Design review of an antibody Fv against a DUF1858 protein

The target was a DUF1858 domain-containing protein from unclassified candidate division Zixibacteria.

Target sequence: MTNITKDMTIGEILAKCPNAGPVIQKYFHGGCWHCPAIKMETLEMGAQLHGHDVNKIIAELTALVRDGNA

Starting heavy (HC) and light (LC) chains, each numbered sequentially: VH: QVQLQESGPGLVKPSQTLSLTCTVSGGSITSSSYRWSWIRQPPGKGLEWIGVINSRGGTYYSPSLKSRVSISWDTSKNQFSLKLSSVTPADTAVYYCARTDLYDTAYALDYWGQGTMVTVSS VL: QSALTQPPSVSGTPGQSVTISCAGANNDLESYNFLSWYQQLPGTAPKLMIYKDDVRPSGIPDRFSGSKSGNTASLTISGLQAEDEADYYCASFIKGAPTVFGTGTKLTVL

Here is the predicted structure of the unmutated complex.
Amino acid sequence: MTNITKDMTIGEILAKCPNAGPVIQKYFHGGCWHCPAIKMETLEMGAQLHGHDVNKIIAELTALVRDGNA
Amino acid sequence: QVQLQESGPGLVKPSQTLSLTCTVSGGSITSSSYRWSWIRQPPGKGLEWIGVINSRGGTYYSPSLKSRVSISWDTSKNQFSLKLSSVTPADTAVYYCARTDLYDTAYALDYWGQGTMVTVSS
Amino acid sequence: QSALTQPPSVSGTPGQSVTISCAGANNDLESYNFLSWYQQLPGTAPKLMIYKDDVRPSGIPDRFSGSKSGNTASLTISGLQAEDEADYYCASFIKGAPTVFGTGTKLTVL
């Protein structure tokens, strides 16, 4: 899976991109990012609730996937 | 013990803004384990989730209502509030505030206010 | 449009067991979506009865039990009592819809 979309849940992202943890923690560390509820949230919902631009998070995750391939 | 109480006008005219406040006692609305939700129930019908405010003031709204909904808070009074703009008779409902538990119950609504009836009529 | 469908009504007599179903529209209920159950007595606010599919909050009688298998969750009430007559709602966090209530079930006792 190379495409990260705003409609993916945090759980889906973590399952498909194991290296995503540090990026998720960076944007959501002030909340309960390890708790069961966060895994059910979409990236868009989490970004909105924490006051972040979802497109910025997608860009970082996308770069991480590309760097992992290189 | 956490208790929630809704307050606000029971009658609102069409096209006006419905405004309700939930006062929370026995716990802080800034606790990071909880979020604070509004839910409504038209007479004789089911429950409909409206939106949520988190412990830092961020909000998320039901897609069907998000163009008309605003949830805000006043941390000094331990209150959070709902505004629903451009109301019609279809917005007539009992409105509940509730606590959303993120950690122990994984998004369950473990405490509810008693509800307040809001009628939208000329 | 609710993604969680419940039967409109169920009935039973005192002492029976009744089961209320809650069916999701997609596979999302199966893997990531914890489900809760609420009892709403006439004229009152809903009360949390079950969370995380099958866990009872403190103070809820053990005759209330929940389960979830595949895309369907169930609330079972054993030893049915007259005071159990109420509306029951499931609720879950469905992908793209952060809190969705089921369509609701009226339980009639005798």
């Amino acid at each position: 899976m190379t495409n990260i979309t705003k409609d993916m849940t945090i759980g889906e992202i973590l399952a498909k991109c194991p290296n995503a943890g540090p990026v998720i923690q960076k944007y959501f560390h002030g909340g309960c990012w390890h708790c069961p509820a966060i895994k059910m949230e979409t990236l868009e919902m989490g970004a909105q609730l924490h006051g972040h631009d979802v497109n910025k998070i997608i860009a970082e995750l996308t770069a991480l996937v590309r760097d992992g391939n290189a | 013990q956490v208790q929630l109480q809704e307050s606000g006008p029971g009658l609102v005219k069409p096209s006006q803004t419905l405004s309700l406040t939930c006062t929370v006692s026995g716990g802080s609305i800034t606790s990071s384990s909880y979020r604070w939700s509004w839910i409504r129930q038209p007479p004789g019908k089911g429950l409909e989730w409206i939106g949520v405010i988190n412990s830092r003031g961020g909000t998320y709204y039901s897609p069907s209502l998000k163009s008309r909904v605003s949830i805000s808070w006043d941390t000094s009074k331990n209150q959070f509030s709902l505004k629903l703009s451009s109301v019609t008779p279809a917005d007539t409902a009992v409105y509940y505030c509730a606590r959303t538990d993120l950690y122990d119950t994984a998004y369950a609504l473990d405490y509810w206010g008693q509800g307040t009836m809001v009628t939208v009529s000329s | 449009q609710s993604a969680l469908t419940q039967p409109p009504s169920v009935s039973g007599t005192p002492g029976q067991s009744v089961t209320i179903s809650c069916a999701g529209a997609n596979n999302d209920l199966e893997s990531y979506n914890f489900l809760s159950w609420y009892q709403q007595l006439p004229g009152t606010a809903p009360k949390l009865m079950i969370y995380k599919d099958d866990v009872r909050p403190s103070g809820i009688p053990d005759r209330f039990s929940g389960s979830k298998s595949g895309n369907t969750a169930s609330l079972t009430i054993s030893g049915l009592q007259a005071e159990d007559e109420a509306d029951y709602y499931c609720a879950s966090f469905i992908k793209g819809a952060p809190t969705v209530f089921g369509t609701g079930t009226k339980l009639t006792v005798l």

All structures and outcomes here were computed with a structural model and remain plausible but untested predictions.

Trial 1 made HC G58→Q + HC Y103→F + LC F93→Y in the starting design. HC G58 had grazed target L49, HC Y103 had rested on target C32 and C35, and LC F93 had covered target M40, E41 and M45. The modelled interface deteriorated. No reliable pose emerged, so the cause was unclear.

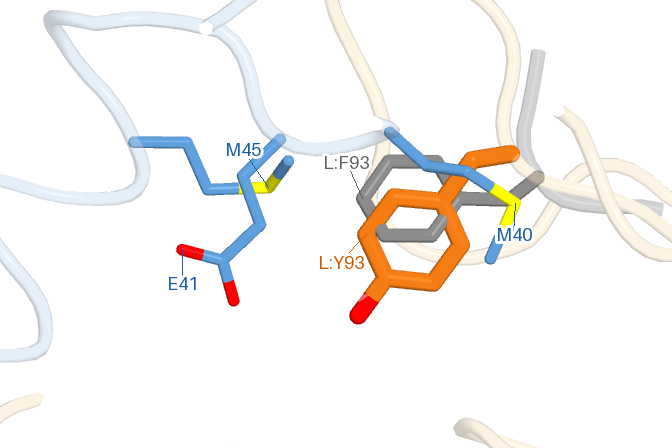
LC F93→Y beside target M40, E41 and M45, with the old side chain gray, the new one orange and target residues blue. Only one of the repeated predictions is pictured each time, with dashes for its possible hydrogen bonds; the text follows the consensus of the predictions, so the two can differ.

Trial 2 tried HC R56→K + HC Y103→F + LC F34→M. The arginine had brushed target G30, the tyrosine had met the two target cysteines, and LC F34 had lain against target P36 and M40. By the score, the variant was level with the start, which remained the running best. HC K56 made no steady contact, HC F103 kept target C32 and LC M34 met target A37. LC Y32 picked up target P36 and M40, perhaps compensating for the lost ring.

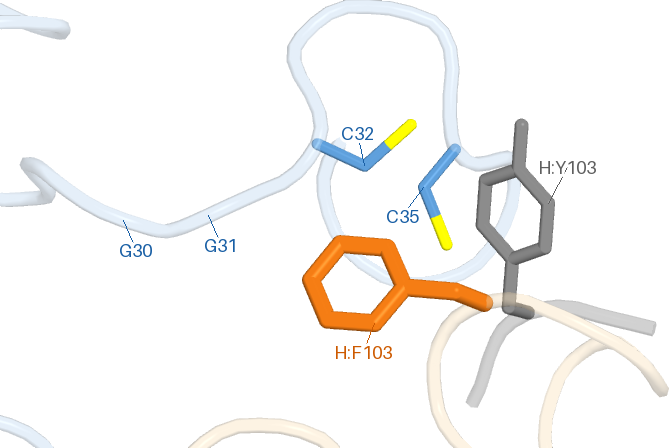
HC Y103→F with target G30, G31, C32 and C35.

Trial 3 combined HC R56→I + HC Y103→H + LC V55→E, revisiting the positions by target G30 and the cysteines and changing a valine that had no steady contact. The set was computed to be favorable and became the running best. HC I56 settled against target H50, HC H103 kept target C35, and LC E55 stayed out of contact. The isoleucine's new packing may have helped, but no mutation was tested alone.

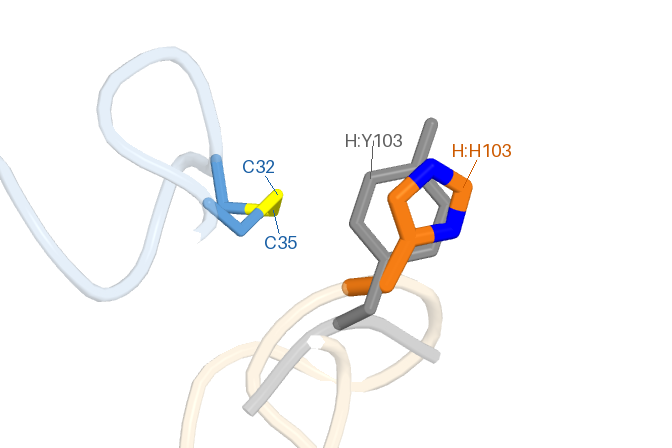
HC Y103→H with target C32 and C35.

Trial 4, HC Y107→G, removed a ring that lay against target A37 and M40. The modelled interface improved, and the glycine was carried forward. It only grazed target A37, and LC F93 lost its packing against target E41. The contacts did not explain the gain, though the ring may have crowded the site.

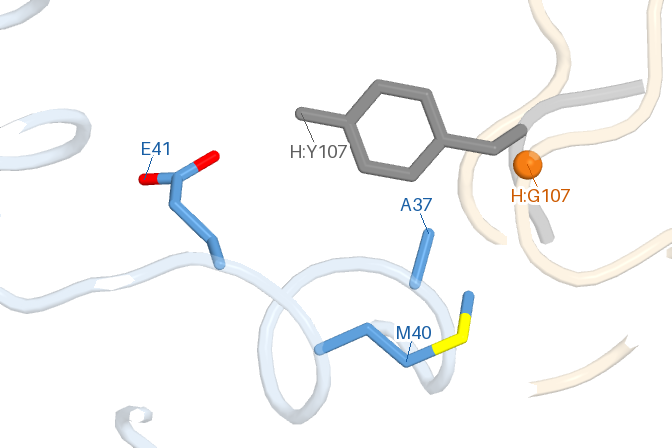
HC Y107→G with target A37, M40 and E41.

Trial 5 introduced HC I56→F + HC Y60→G + HC G107→S. The isoleucine had touched target G30 and H50, the tyrosine had spanned target M45, Q48 and L49, and the glycine had skimmed target A37. The variant was far inferior to the running best by the score and could not be placed reliably. Removing the tyrosine from a largely nonpolar patch was one plausible cause.

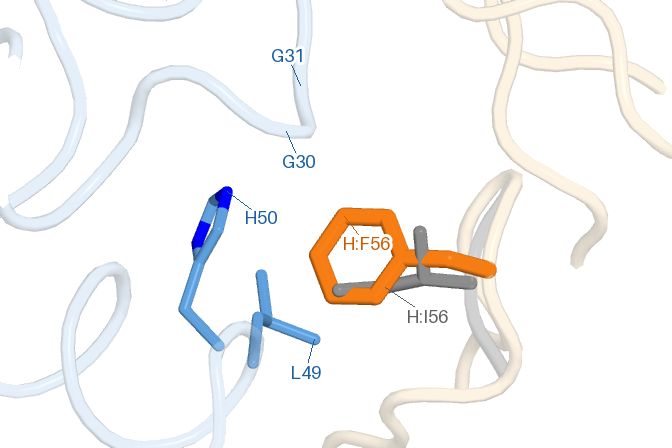
HC I56→F with target G30, G31, L49 and H50.

Trial 6 made HC Y60→K + HC G107→L + LC K95→Y. The HC residues had the contacts just described, while LC K95 had formed a salt bridge with target E12 and leaned on target T42. The combination was computed to be strongly unfavorable, and gave no dependable pose. A charge on the nonpolar patch, added bulk or the lost salt bridge could each have contributed.

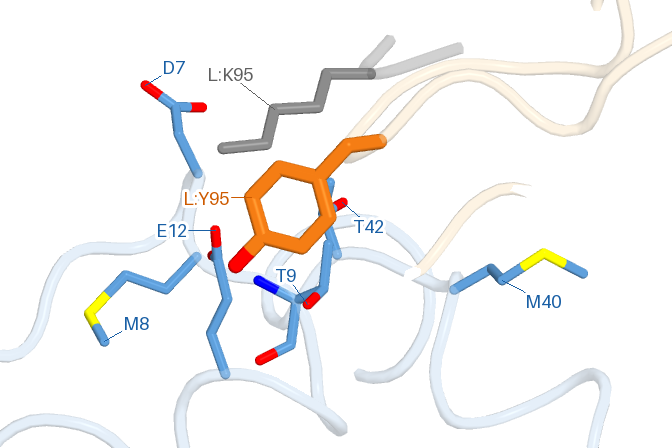
LC K95→Y, overlaid on the earlier design's pose, near target T9, E12 and T42.

Trial 7 tested HC H103→V + LC K95→H + LC G96→I. HC H103 had contacted target C35 and P36, LC K95 had paired with target E12, and both LC residues had touched target T42, the glycine only lightly. The modelled interface deteriorated. HC V103 kept target C35, while the new LC residues merely brushed target M45. Losing the charge pair possibly mattered, although its effect was not isolated.

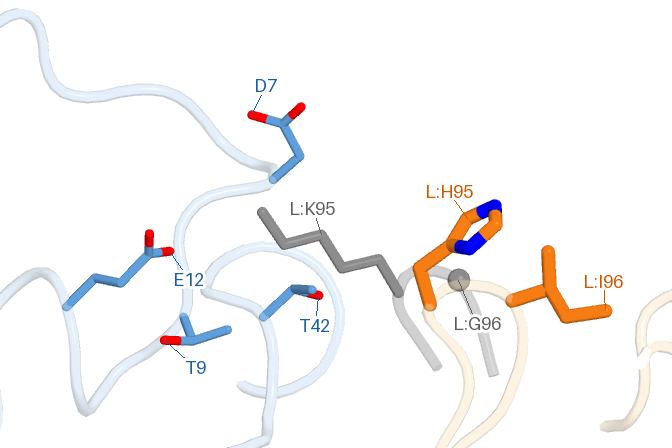
LC K95→H + LC G96→I with target D7, T9, E12 and T42.

Trial 8, HC Y60→Q, changed only the ring spanning target M45, Q48 and L49. By the score, the result was far inferior. Glutamine retained just target M45, and neighboring HC T59 lost its backbone hydrogen bond to target Q48. A flexible polar side chain apparently covered this patch too poorly to keep the loop seated.

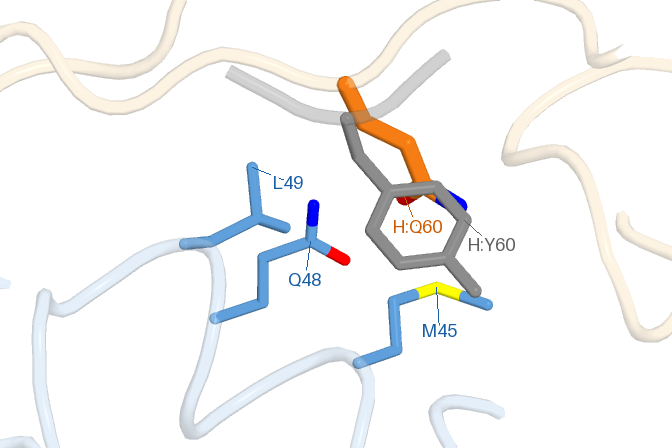
HC Y60→Q with target M45, Q48 and L49.

Trial 9, HC L102→V, shortened a residue that sat against target C35 and A37 and shared a backbone hydrogen bond with the latter. The modelled interface deteriorated sharply. Valine kept these interactions and the LC even gained others, so the contacts did not account for the loss. Its shorter reach or its branching near the backbone may have spoiled the fit.

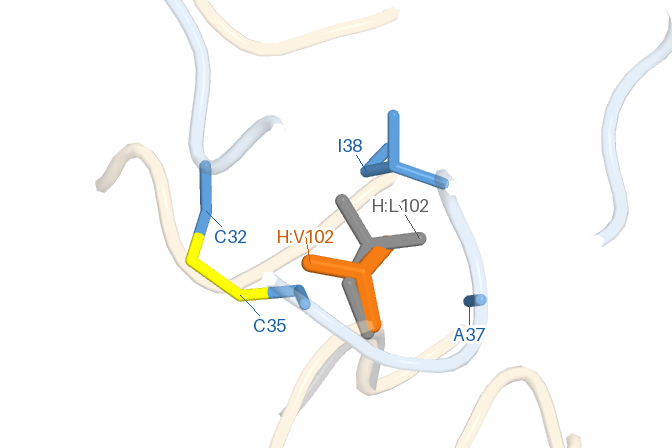
HC L102→V with target C32, C35, A37 and I38.

Trial 10, HC G58→P, replaced the glycine that grazed target L49. The mutation was computed to be highly unfavorable, and left no credible pose. The loop may have needed backbone angles or clearance that proline could not provide.

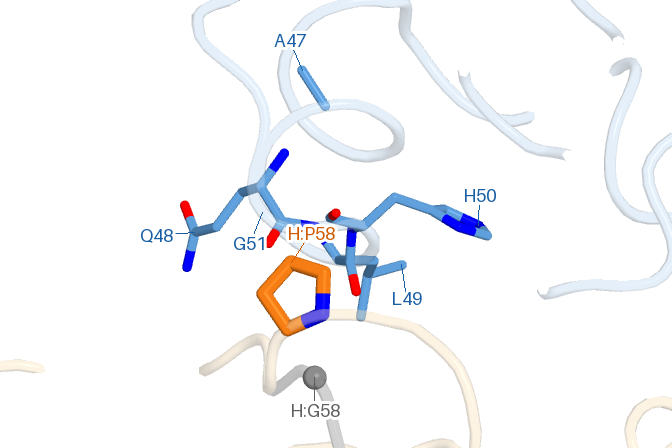
HC G58→P, overlaid on the earlier design's pose, near target Q48, L49 and H50.

Trial 11, HC V52→P, altered another residue in light contact with target L49. The modelled interface was essentially unchanged, and the valine stayed. Proline made the same glancing contact, suggesting that either compact nonpolar residue fitted.

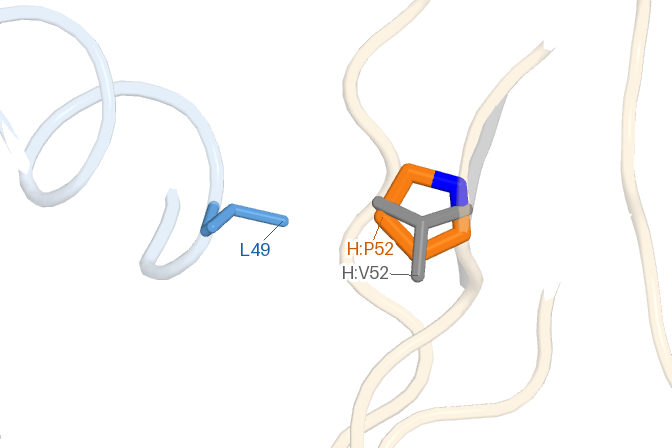
HC V52→P with target L49.

Trial 12 joined HC S32→A + HC V52→Y + HC Y60→R. The serine had rested on target G31, the valine had skimmed target L49, and the tyrosine had covered target M45, Q48 and L49. The variant proved far inferior by the score, with no trustworthy pose. Arginine probably suited the nonpolar patch poorly, though the other mutations may have shared the blame.

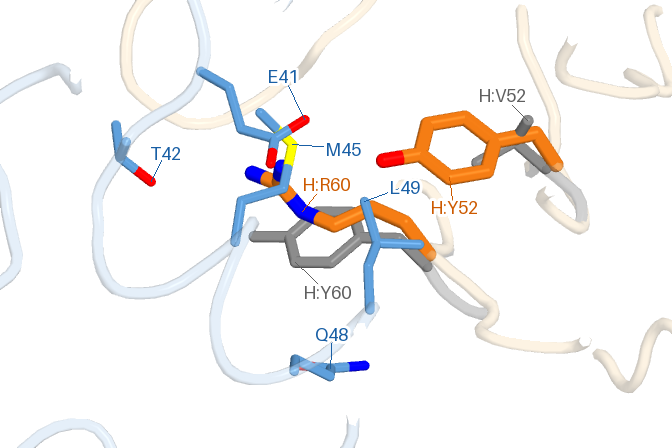
HC Y60→R + HC V52→Y, overlaid on the earlier design's pose, near target E41, M45, Q48 and L49.

Trial 13, HC I56→Q, exchanged the side chain lying against target G30 and H50. It was computed to be neutral and was not kept. Glutamine still touched target G30 and hydrogen-bonded to target H50 and the backbone of target H29. These bonds seemingly offset the lost nonpolar packing without surpassing it.

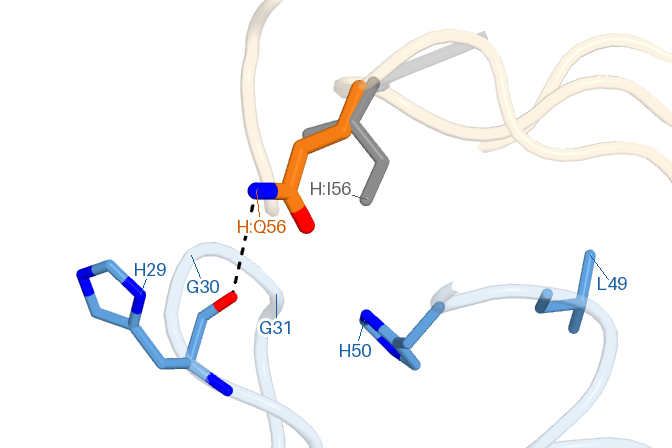
HC I56→Q with target H29, G30 and H50.

Trial 14 made HC N54→R + HC S55→N + LC Y32→P. HC N54 had touched target L49 and hydrogen-bonded to its backbone, HC S55 had brushed target G30, and LC Y32 had leaned on target E12. The variant roughly tied by the score, so the running best stood. HC R54 bonded to the backbones of target G30 and L49 and packed against target L49 and H50. The other two new residues lacked steady contacts and HC I56 lost target H50, so gains and losses may have cancelled.

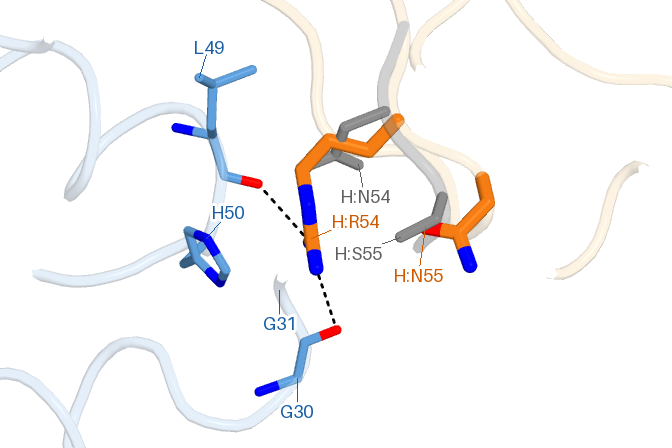
HC N54→R + HC S55→N with target G30, G31, L49 and H50.

Trial 15 introduced HC S33→Y + HC R35→Y + HC A106→F. The serine had just reached target C32, the arginine had formed a salt bridge with target E41, and the alanine had touched target P36. The modelled interface improved, making this the running best. HC Y33 covered target C32 and C35, HC Y35 hydrogen-bonded to target E41 while lying against it and target L49, and HC F106 stayed on target P36. Together, the rings probably filled the interface more fully, though none could be credited alone.

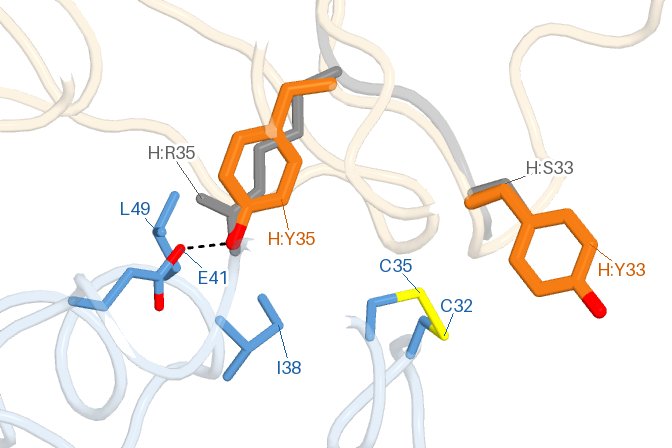
HC R35→Y + HC S33→Y with target C32, C35, I38, E41 and L49.

Trial 16, HC Y60→L, returned to the ring over target M45, Q48 and L49. The modelled interface held steady, and the tyrosine was retained. Leucine reached the same residues, unlike glutamine earlier, suggesting that nonpolar bulk mattered more here than aromaticity.

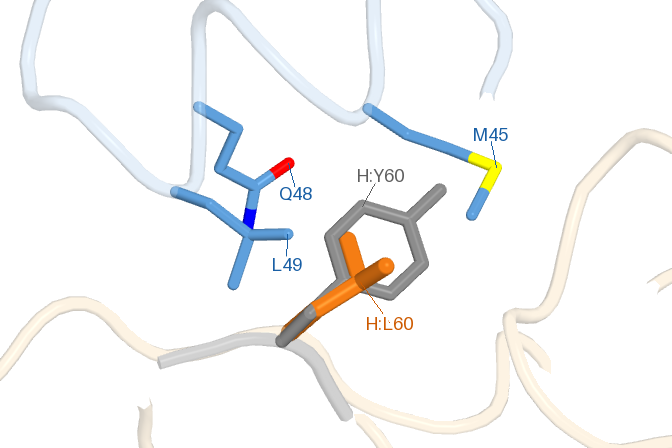
HC Y60→L with target M45, Q48 and L49.

The overall best design came from trial 15 and carried HC S33→Y + HC R35→Y + HC R56→I + HC Y103→H + HC A106→F + HC Y107→G + LC V55→E. It was far superior to the start by the score, and its interface was predicted with moderate confidence.

Final sequences: VH: QVQLQESGPGLVKPSQTLSLTCTVSGGSITSSYYYWSWIRQPPGKGLEWIGVINSIGGTYYSPSLKSRVSISWDTSKNQFSLKLSSVTPADTAVYYCARTDLHDTFGALDYWGQGTMVTVSS VL: QSALTQPPSVSGTPGQSVTISCAGANNDLESYNFLSWYQQLPGTAPKLMIYKDDERPSGIPDRFSGSKSGNTASLTISGLQAEDEADYYCASFIKGAPTVFGTGTKLTVL

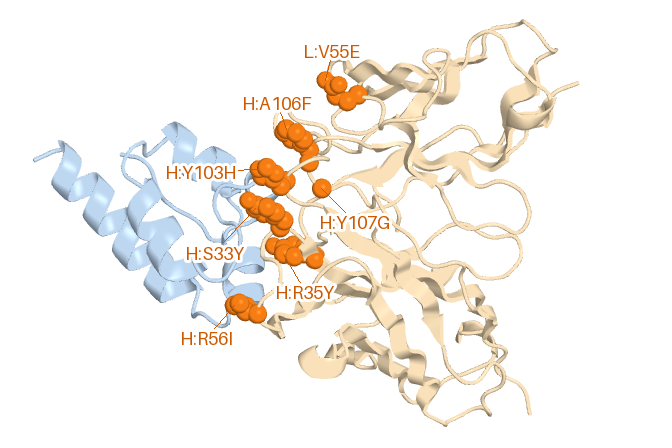
The whole final complex, with the target pale blue, the binder pale orange and side chains that differ from the start as orange spheres.

The predictions most clearly favored tyrosine or leucine at HC 60, over target M45, Q48 and L49, and leucine at HC 102, against target C35, A37 and I38. They preferred glycine to tyrosine at HC 107 and, as a group, aromatic residues at HC 33, 35 and 106, facing the target's cysteines, E41 and P36. HC 56 accepted isoleucine or glutamine beside target H50. In the final model, HC N54, S55 and T59 added hydrogen bonds, while LC F34, F93 and P98 covered target M40 and M45, though none was tested alone. The predictions argued against glutamine at HC 60, valine at HC 102 and proline at HC 58. Less certainly, because the mutations came in combinations, they also disfavored glycine or a positive charge at HC 60 and replacing LC K95.